Designing an antibody against a CUB domain of human cubilin

This site on cubilin mixes positive charges, negative charges and exposed aromatic rings. A binder has to cover the rings, which favors nonpolar side chains, while finding partners for the charged groups it takes out of water.

Target sequence: GNDNIVGTHGKVASPFWPENYPHNSNYQWTVNVNASHVVHGRILEMDIEEIQNCYYDKLRIYDGPSIHARLIGAYCGTQTESFSSTGNSLTFHFYSDSSISGKGFLLEWFAV

Starting antibody, heavy (VH) and light (VL) variable domains: VH: QVQLVQSGAEVKKPGSSVKVSCKASGYTSYFAQVHWVRQAPGQGLEWIGWIEPDEKTTEYNEKFKGKATITADESTNTAYMELSSLRSEDTAVYYCARRYENHEDRYWGQGTLVTVSS VL: DIQMTQSPSTLSASVGDRVTITCRSSQSIKLSRLKDRLEWYQQKPGKAPKLLIYKTSNLQSGVPARFSGSGSGTEFTLTISSLQPDDFATYYCFQDLPINLTFGQGTKVEVK

Computed backbone of the complex, before any changes:
């Protein structure tokens, strides 16, 4: 699925959070804030299948309104990270291809 | 709908290099890896390596480390494979393959024949 | 170093025959956190390979129901229940695990 999110703050989580995420996930969330602000975010919790550079499952974070924007990073395992956009949008992309899943992720974001 | 188009056939001398391109066209939202595979005349398929285009993360078959260099340009939705120090044994058809949106699909390019002869 | 060995290397068959091709791993590749990620491809002369089966037993969209896959651990099977004229081709197994991305050597199915 693809979700467009507007506001000043909020949370994004993997499907079925806090239950295990589904196999064959392909979900995108684009956060849009006021044009005079940027988006700052933080991964609060992560439990995503980790094998060889996140080969199967990952959360990707993009600096802009789509997955065609600059990649900030790709994450799996139990990582916690902070990140910021350079403009007024961020895009999160969650992809899973493994038969083993975990709890997924929970992150928060806010306009700054 | 999705199509992978590779660059044309090449004839090269031993010791030279070649760079094969693989451009995706059609709808593109996400795909996991681009793989490169070769097939020498009359032989089976042999995996060379893969790249995650957004991340620029690569892994290579040990046999091809130092021989192949895989890169990607996401702005043009194109992956590349460069082969260096070509020898006659490198004569083969080289394929790219990508996993597209629905996880289960693996799309293949048409293949690029590289011929290495003096 | 894990090898994938197909048998037979060449198979002569007639239209209507039941055809079975095996693919054997030199070591078990079924890890506790990973399902078997074995794929089967069909290749005709001058053409790129075509995916038939993914994740050991899942039939790719558009592939005729006469094709099926099975197996686990070290032994995997592609079966064609009733061979058709279009099925004379070379078949490859491929292990889609990051620790062993490897093709089998191929099985040519030819007219008897």
């Amino acid at each position: 699925g693809n979700d467009n999110i507007v506001g000043t703050h909020g949370k994004v989580a993997s499907p079925f959070w806090p239950e295990n995420y589904p196999h064959n996930s392909n979900y995108q969330w684009t956060v849009n804030v006021n044009a005079s602000h940027v988006v700052h975010g933080r991964i609060l919790e992560m439990d995503i299948e980790e094998i060889q550079n996140c080969y199967y499952d990952k959360l990707r974070i993009y600096d802009g309104p789509s997955i065609h924007a600059r990649l900030i990073g790709a994450y799996c395992g139990t990582q916690t990270e902070s990140f910021s956009s350079t403009g007024n949008s961020l895009t999160f992309h969650f992809y899973s291809d493994s038969s083993i899943s975990g709890k997924g992720f929970l992150l928060e974001w806010f306009a700054v | 709908q999705v199509q992978l188009v590779q660059s044309g056939a090449e004839v090269k001398k031993p010791g030279s290099s070649v760079k094969v391109s693989c451009k995706a066209s059609g709808y593109t939202s996400y795909f996991a890896q681009v793989h490169w595979v070769r097939q020498a005349p009359g032989q089976g398929l042999e995996w060379i390596g893969w790249i995650e285009p957004d991340e620029k993360t690569t892994e290579y078959n040990e046999k091809f480390k130092g021989k192949a260099t895989i890169t990607a340009d996401e702005s043009t939705n194109t992956a590349y494979m460069e082969l260096s120090s070509l020898r006659s044994e490198d004569t083969a058809v080289y394929y790219c393959a990508r996993r597209y949106e629905n996880h289960e699909d693996r799309y293949w390019g048409q293949g690029t024949l590289v011929t290495v002869s003096s | 170093d894990i090898q994938m060995t197909q048998s037979p290397s060449t198979l002569s068959a007639s239209v209507g025959d039941r055809v079975t091709i095996t693919c054997r791993s030199s070591q078990s590749i079924k890890l506790s956190r990973l399902k078997d990620r074995l794929e089967w491809y069909q290749q005709k002369p001058g053409k790129a390979p075509k995916l038939l089966i993914y994740k050991t037993s899942n039939l790719q969209s558009g592939v005729p129901a006469r094709f099926s896959g099975s197996g686990s651990g070290t032994e995997f099977t592609l079966t064609i229940s009733s061979l058709q004229p279009d099925d004379f081709a070379t078949y490859y197994c491929f292990q889609d695990l990051p620790i062993n991305l490897t093709f089998g050597q191929g099985t040519k199915v030819e007219v008897k």

Numbering runs sequentially along each chain. All structures and outcomes here are model predictions, untested by experiment. Each variant is made from, and compared with, the best so far, called the working design.

1. Q: What is the expected effect of heavy E52F with light I99P? A: Binding is expected to improve, and both changes are kept. Heavy 52 trades salt bridges with target K58 and R60 for packing against target Y55, while light P99 sits closer to target Q52 than isoleucine does. Heavy E101 now pairs with target R60, which may offset the lost charge, and heavy F31 replaces heavy Y30 against target H93.

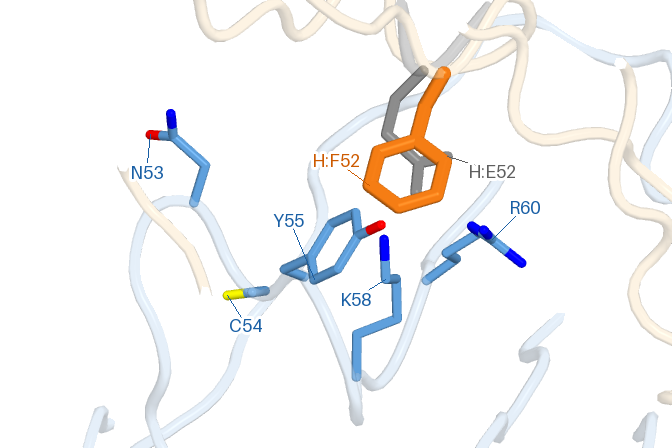
Heavy E52F near target Y55, K58 and R60, with the old side chain gray, the new one orange and target residues blue. Each close-up shows one of several predicted models, with close polar atoms joined by dashes; the description keeps to bonds found in a majority of the models.

2. Q: After heavy F52V and light D96N, how well does the antibody bind? A: Probably far less well, and the model cannot place it reliably. Both original residues engage target Y55, heavy F52 by packing and light D96 also by hydrogen bonding. Valine has less reach and asparagine alters the hydrogen-bonding pattern, so either could loosen that hold.

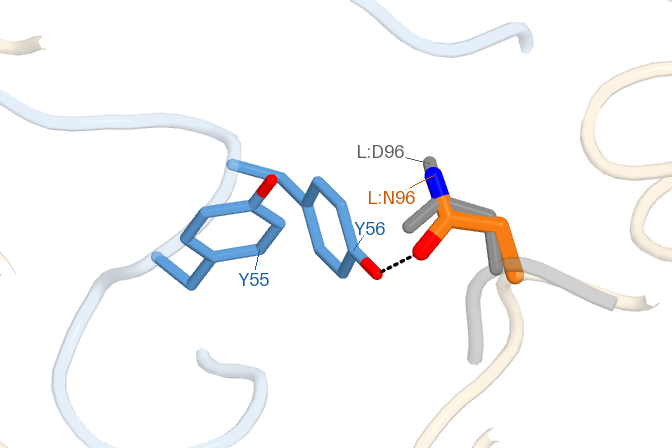
Light D96N beside target Y55 and Y56.

3. Q: Does the variant with heavy Q33N and H103D gain or lose affinity? A: It is predicted to lose a great deal, with no dependable binding geometry. Heavy Q33 only grazes target Y55, but heavy H103 hydrogen-bonds to target N24 and D97 and rests against Y95. An aspartate there may repel target D97.

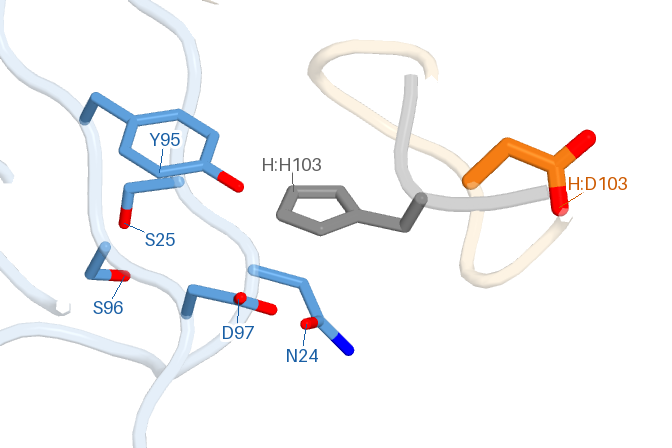
Heavy H103D, laid onto the earlier design's pose, near target N24, Y95 and D97.

4. Q: How does the variant with heavy F52E, heavy H103K and light R33M bind? A: Much more weakly in the model, which finds no convincing arrangement. Heavy 52 gives up the ring that lies on target Y55, and methionine cannot make light R33's salt bridge to target E49. Lysine could complement target D97, but lacks histidine's ring, and its own effect is not separable.

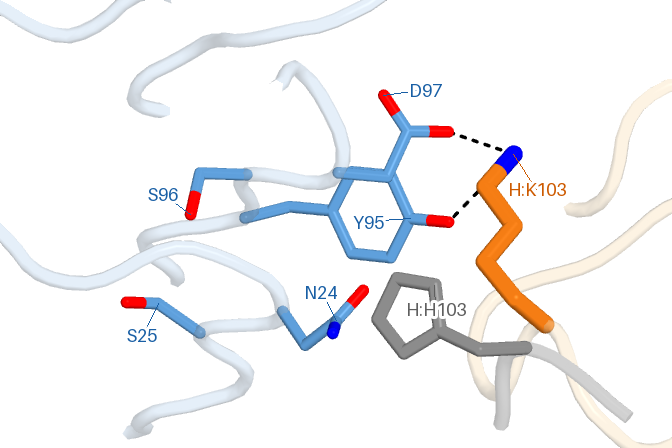
Heavy H103K near target N24, Y95 and D97.

5. Q: Should heavy D54E, light S32N and light P98T go into affinity maturation? A: No; they are predicted to undermine binding badly, leaving its geometry uncertain. Heavy D54 hydrogen-bonds to target Y62, light S32 skims target I100, and light P98 nestles against target I51, Y55 and Y56. A longer acid could miss its partner, and losing proline could relax the light CDR3 loop.

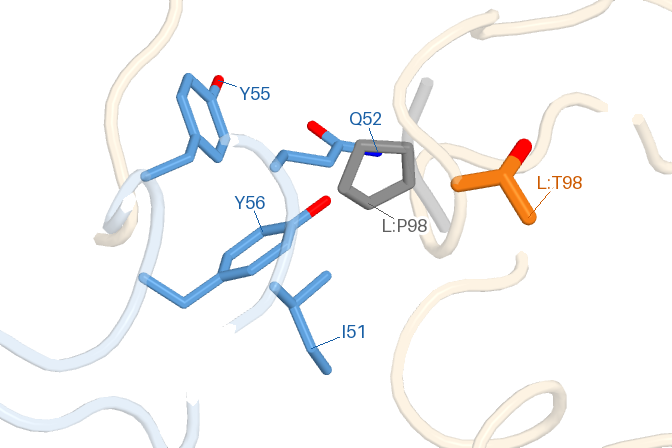
Light P98T among target I51, Y55 and Y56.

6. Q: Do heavy Y30F, heavy T57V and light L101F lower or raise affinity? A: They raise predicted affinity, and all join the working design. Heavy 30, without its hydroxyl, moves from the edge of target N26 onto target I67 and H68. Heavy V57 keeps threonine's contact with target N53, and light F101 packs against target Y55, which leucine scarcely reaches. Better nonpolar coverage plausibly helps, though no single change can be credited.

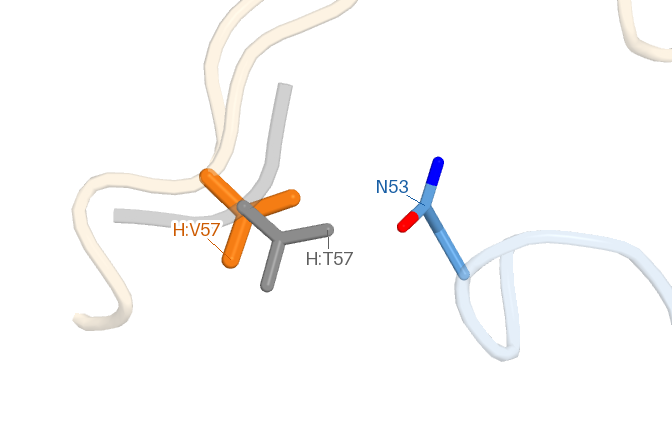
Heavy T57V beside target N53.

7. Q: What should heavy F31L, A32I and E55I do to binding? A: They are expected to weaken it sharply, and no trustworthy complex emerges. Heavy F31 lies against target N26, I67, H93 and Y95, a surface leucine may cover poorly. Isoleucine adds bulk where heavy A32 brushes target Y95, and at heavy 55 it removes the charge pairing with target K58 and R60.

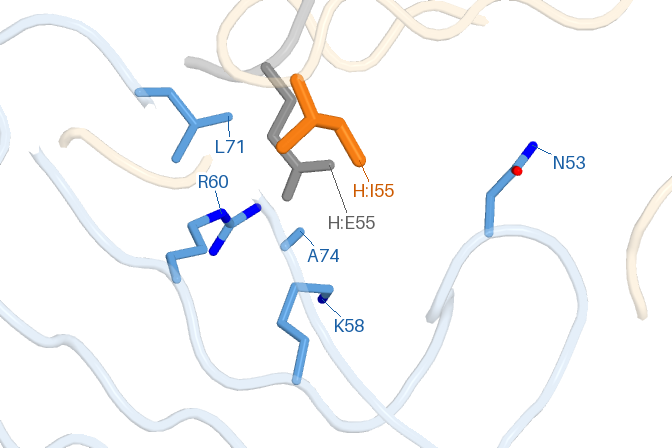
Heavy E55I near target K58, R60 and L71.

8. Q: How well does the antibody bind with light R33I and R37D? A: Probably much worse, and its placement is unresolved. Light R33 pairs with target E49, while light R37 lies on target Y56 and hydrogen-bonds to the backbone of target D97. Removing both positive charges and adding an acid likely suits this acidic patch poorly.

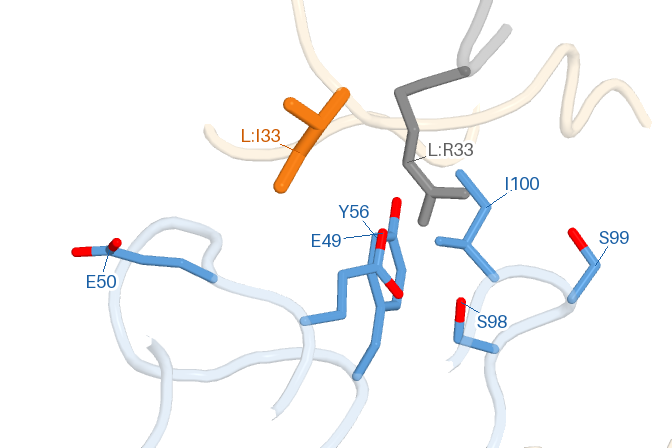
Light R33I, laid onto the earlier design's pose, near target E49, Y56 and I100.

9. Q: Is affinity gained or lost with heavy D54N, heavy E59V and light D36W? A: The predicted loss is large. Heavy N54 keeps the hydrogen bond to target Y62 but not the salt bridge to R60. Heavy V59 cannot make glutamate's hydrogen bonds to target Q52 and N53, and light W36 merely leans on target S99 where aspartate hydrogen-bonds. Together these polar losses may explain the drop.

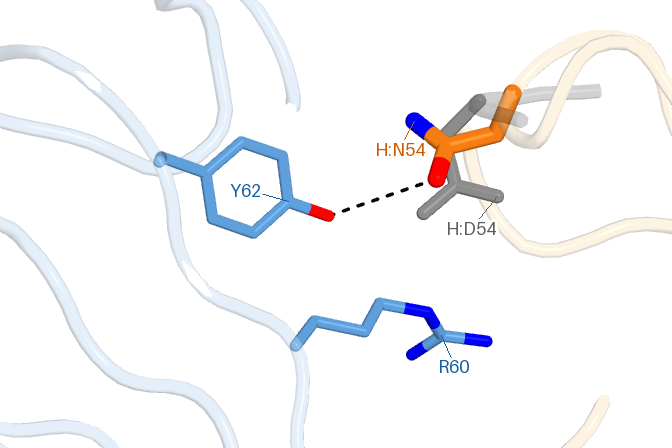
Heavy D54N beside target R60 and Y62.

10. Q: How does the variant with heavy F52Y and E55A compare with the working design? A: It is modelled as binding far more weakly, without a reliable orientation. Tyrosine adds a hydroxyl to the ring that contacts target Y55 and K58. Alanine removes heavy E55's salt bridges to target K58 and R60 and its reach to L71, arguably the greater disruption.

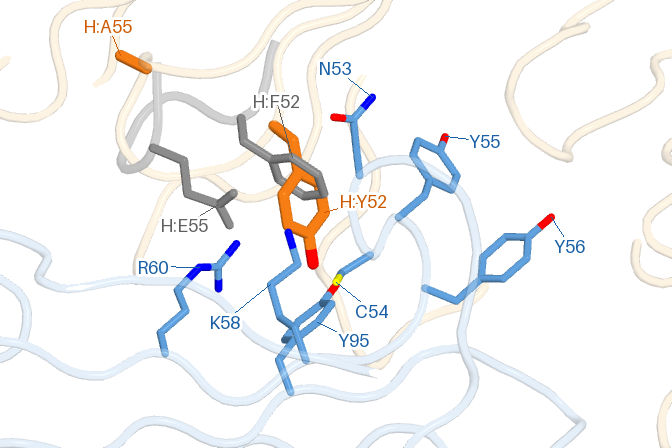
Heavy F52Y and E55A, laid onto the earlier design's pose, near target Y55, K58 and R60.

11. Q: Should heavy D54H and light S32R be carried forward? A: Yes; they seem to boost predicted binding and enter the working design. Heavy H54 keeps the hydrogen bond to target Y62 and adds ring packing, while light R32 just reaches target I100, where serine has no steady contact. Heavy 54 loses its salt bridge to target R60, as in variant 9, so that bridge appears dispensable. Heavy E101 now pairs with target K58 and R60, and heavy F52 slips off target Y55.

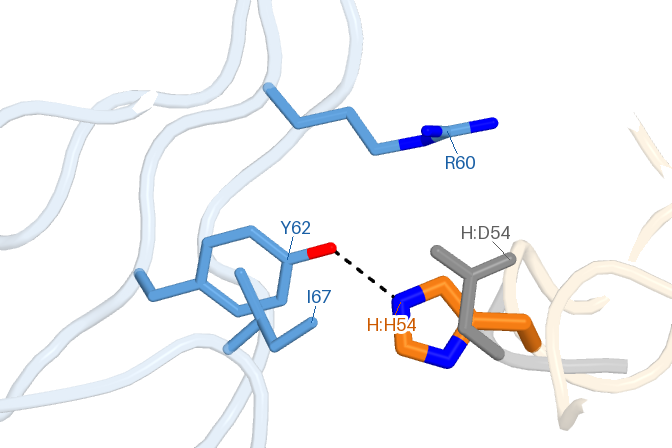
Heavy D54H near target R60, Y62 and I67.

12. Q: Do heavy E101A, light R32D and light D36N cost or add affinity? A: They cost a great deal of predicted affinity. Heavy A101 contacts target Y95 and D97 but cannot bridge to K58 and R60. Light D32 loses the faint touch on target I100, and light N36 lacks aspartate's hydrogen bond to target S99. New contacts elsewhere with target Y55 apparently do not compensate.

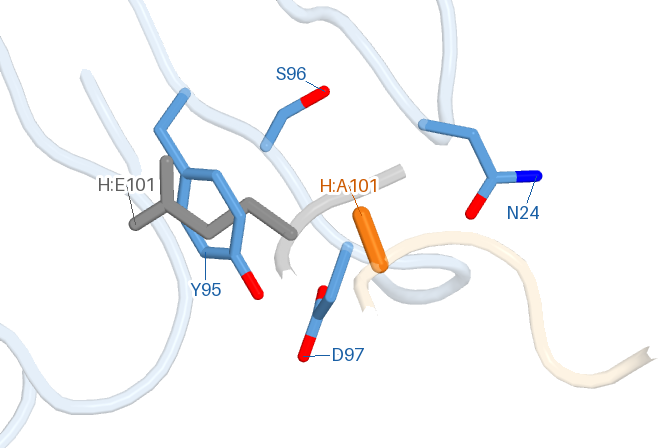
Heavy E101A near target Y95 and D97, with the old binder laid onto the new pose.

13. Q: What effect is expected from heavy Q33N with light R37S? A: Binding is expected to diminish. Heavy 33 grazes target Y55 either way. Serine at light 37 loses arginine's salt bridge to target D97 and most of its contact with target Y56, making it the likelier cause.

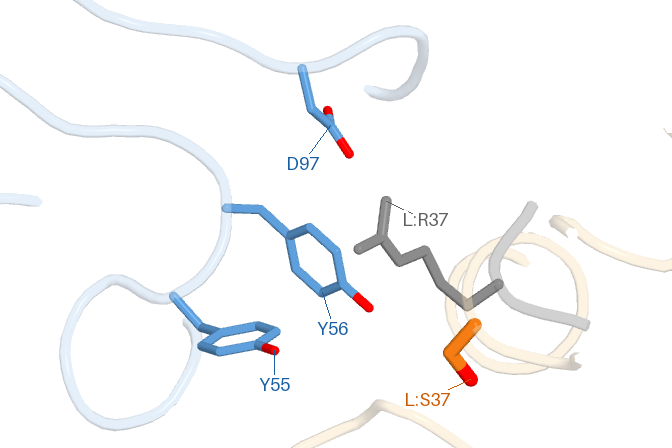
Light R37S near target Y55, Y56 and D97.

14. Q: After heavy F52L and light L97Y, how well does the antibody bind? A: Probably less well. Heavy 52 remains at the fringe of target K58 and R60, while light 97 goes from brushing target Y56 to packing against target I51. These contacts do not explain the decline.

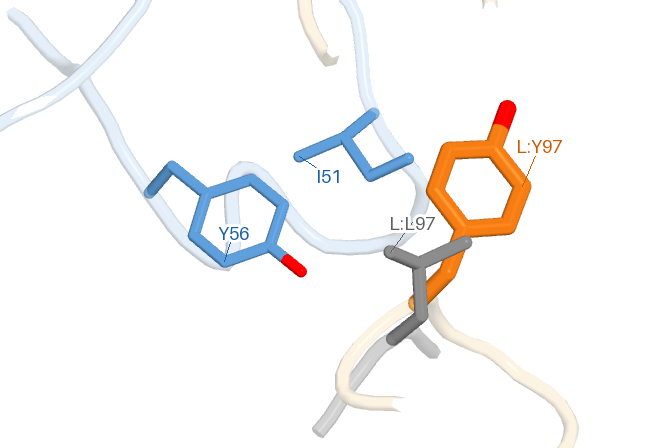
Light L97Y near target I51 and Y56.

15. Q: Does the variant with heavy F31Y and F52W gain or lose affinity? A: It loses heavily in the prediction. Heavy W52 reaches target Y55, but heavy Y31 loses phenylalanine's seat on target R60, I67 and H93, and heavy E55 no longer pairs with target K58. The bulkier side chains may displace this part of the interface.

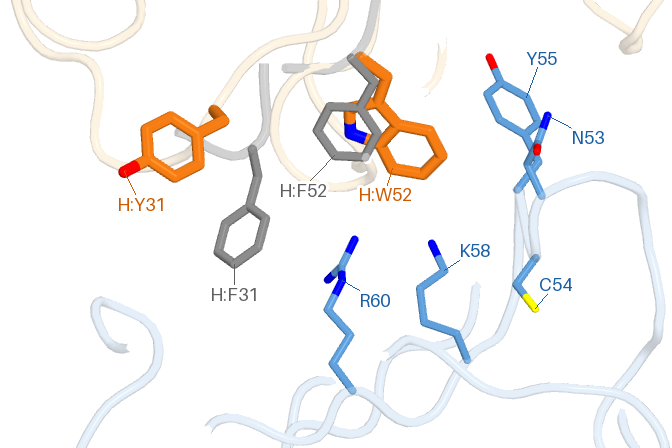
Heavy F31Y and F52W near target Y55, K58 and R60, with the old binder laid onto the new pose.

The best design overall is variant 11, carrying heavy Y30F, E52F, D54H and T57V with light S32R, I99P and L101F. Its modelled interface is confident, and it is predicted to bind far better than the starting antibody.

Final sequences: VH: QVQLVQSGAEVKKPGSSVKVSCKASGYTSFFAQVHWVRQAPGQGLEWIGWIFPHEKVTEYNEKFKGKATITADESTNTAYMELSSLRSEDTAVYYCARRYENHEDRYWGQGTLVTVSS VL: DIQMTQSPSTLSASVGDRVTITCRSSQSIKLRRLKDRLEWYQQKPGKAPKLLIYKTSNLQSGVPARFSGSGSGTEFTLTISSLQPDDFATYYCFQDLPPNFTFGQGTKVEVK

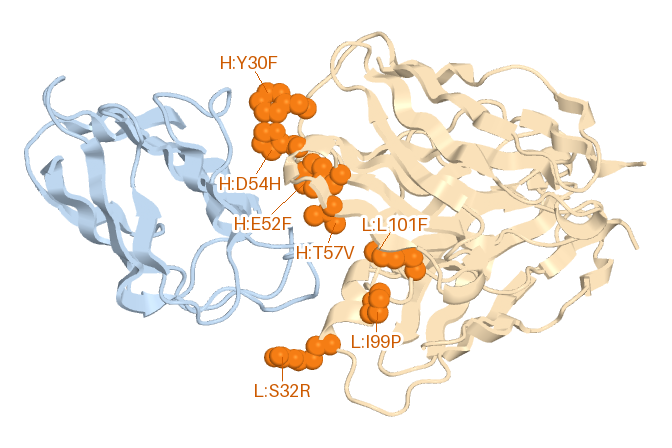
The final complex, with the target pale blue, the binder pale orange and side chains that differ from the start as orange spheres.

What does this target want? Because every variant combines changes, preferences at single positions are inferences. The predictions favor phenylalanines at heavy 30 and 31 over the patch around target I67, and histidine at heavy 54 against target Y62. They favor surrounding target Y55 with heavy W50 and light D96, P98 and F101, with light P99 against target Q52. Phenylalanine is also favored at heavy 52, despite its marginal final contacts.

Charges are best matched locally: glutamates at heavy 55 and 101 for target K58 and R60, and arginines at light 33 and 37 for target E49 and D97. Heavy E59 and light D36 supply hydrogen bonds to target Q52, N53 and S99. The predictions argue against stripping these polar partners, placing acids near target D97, or resizing the rings at heavy 31 and 52.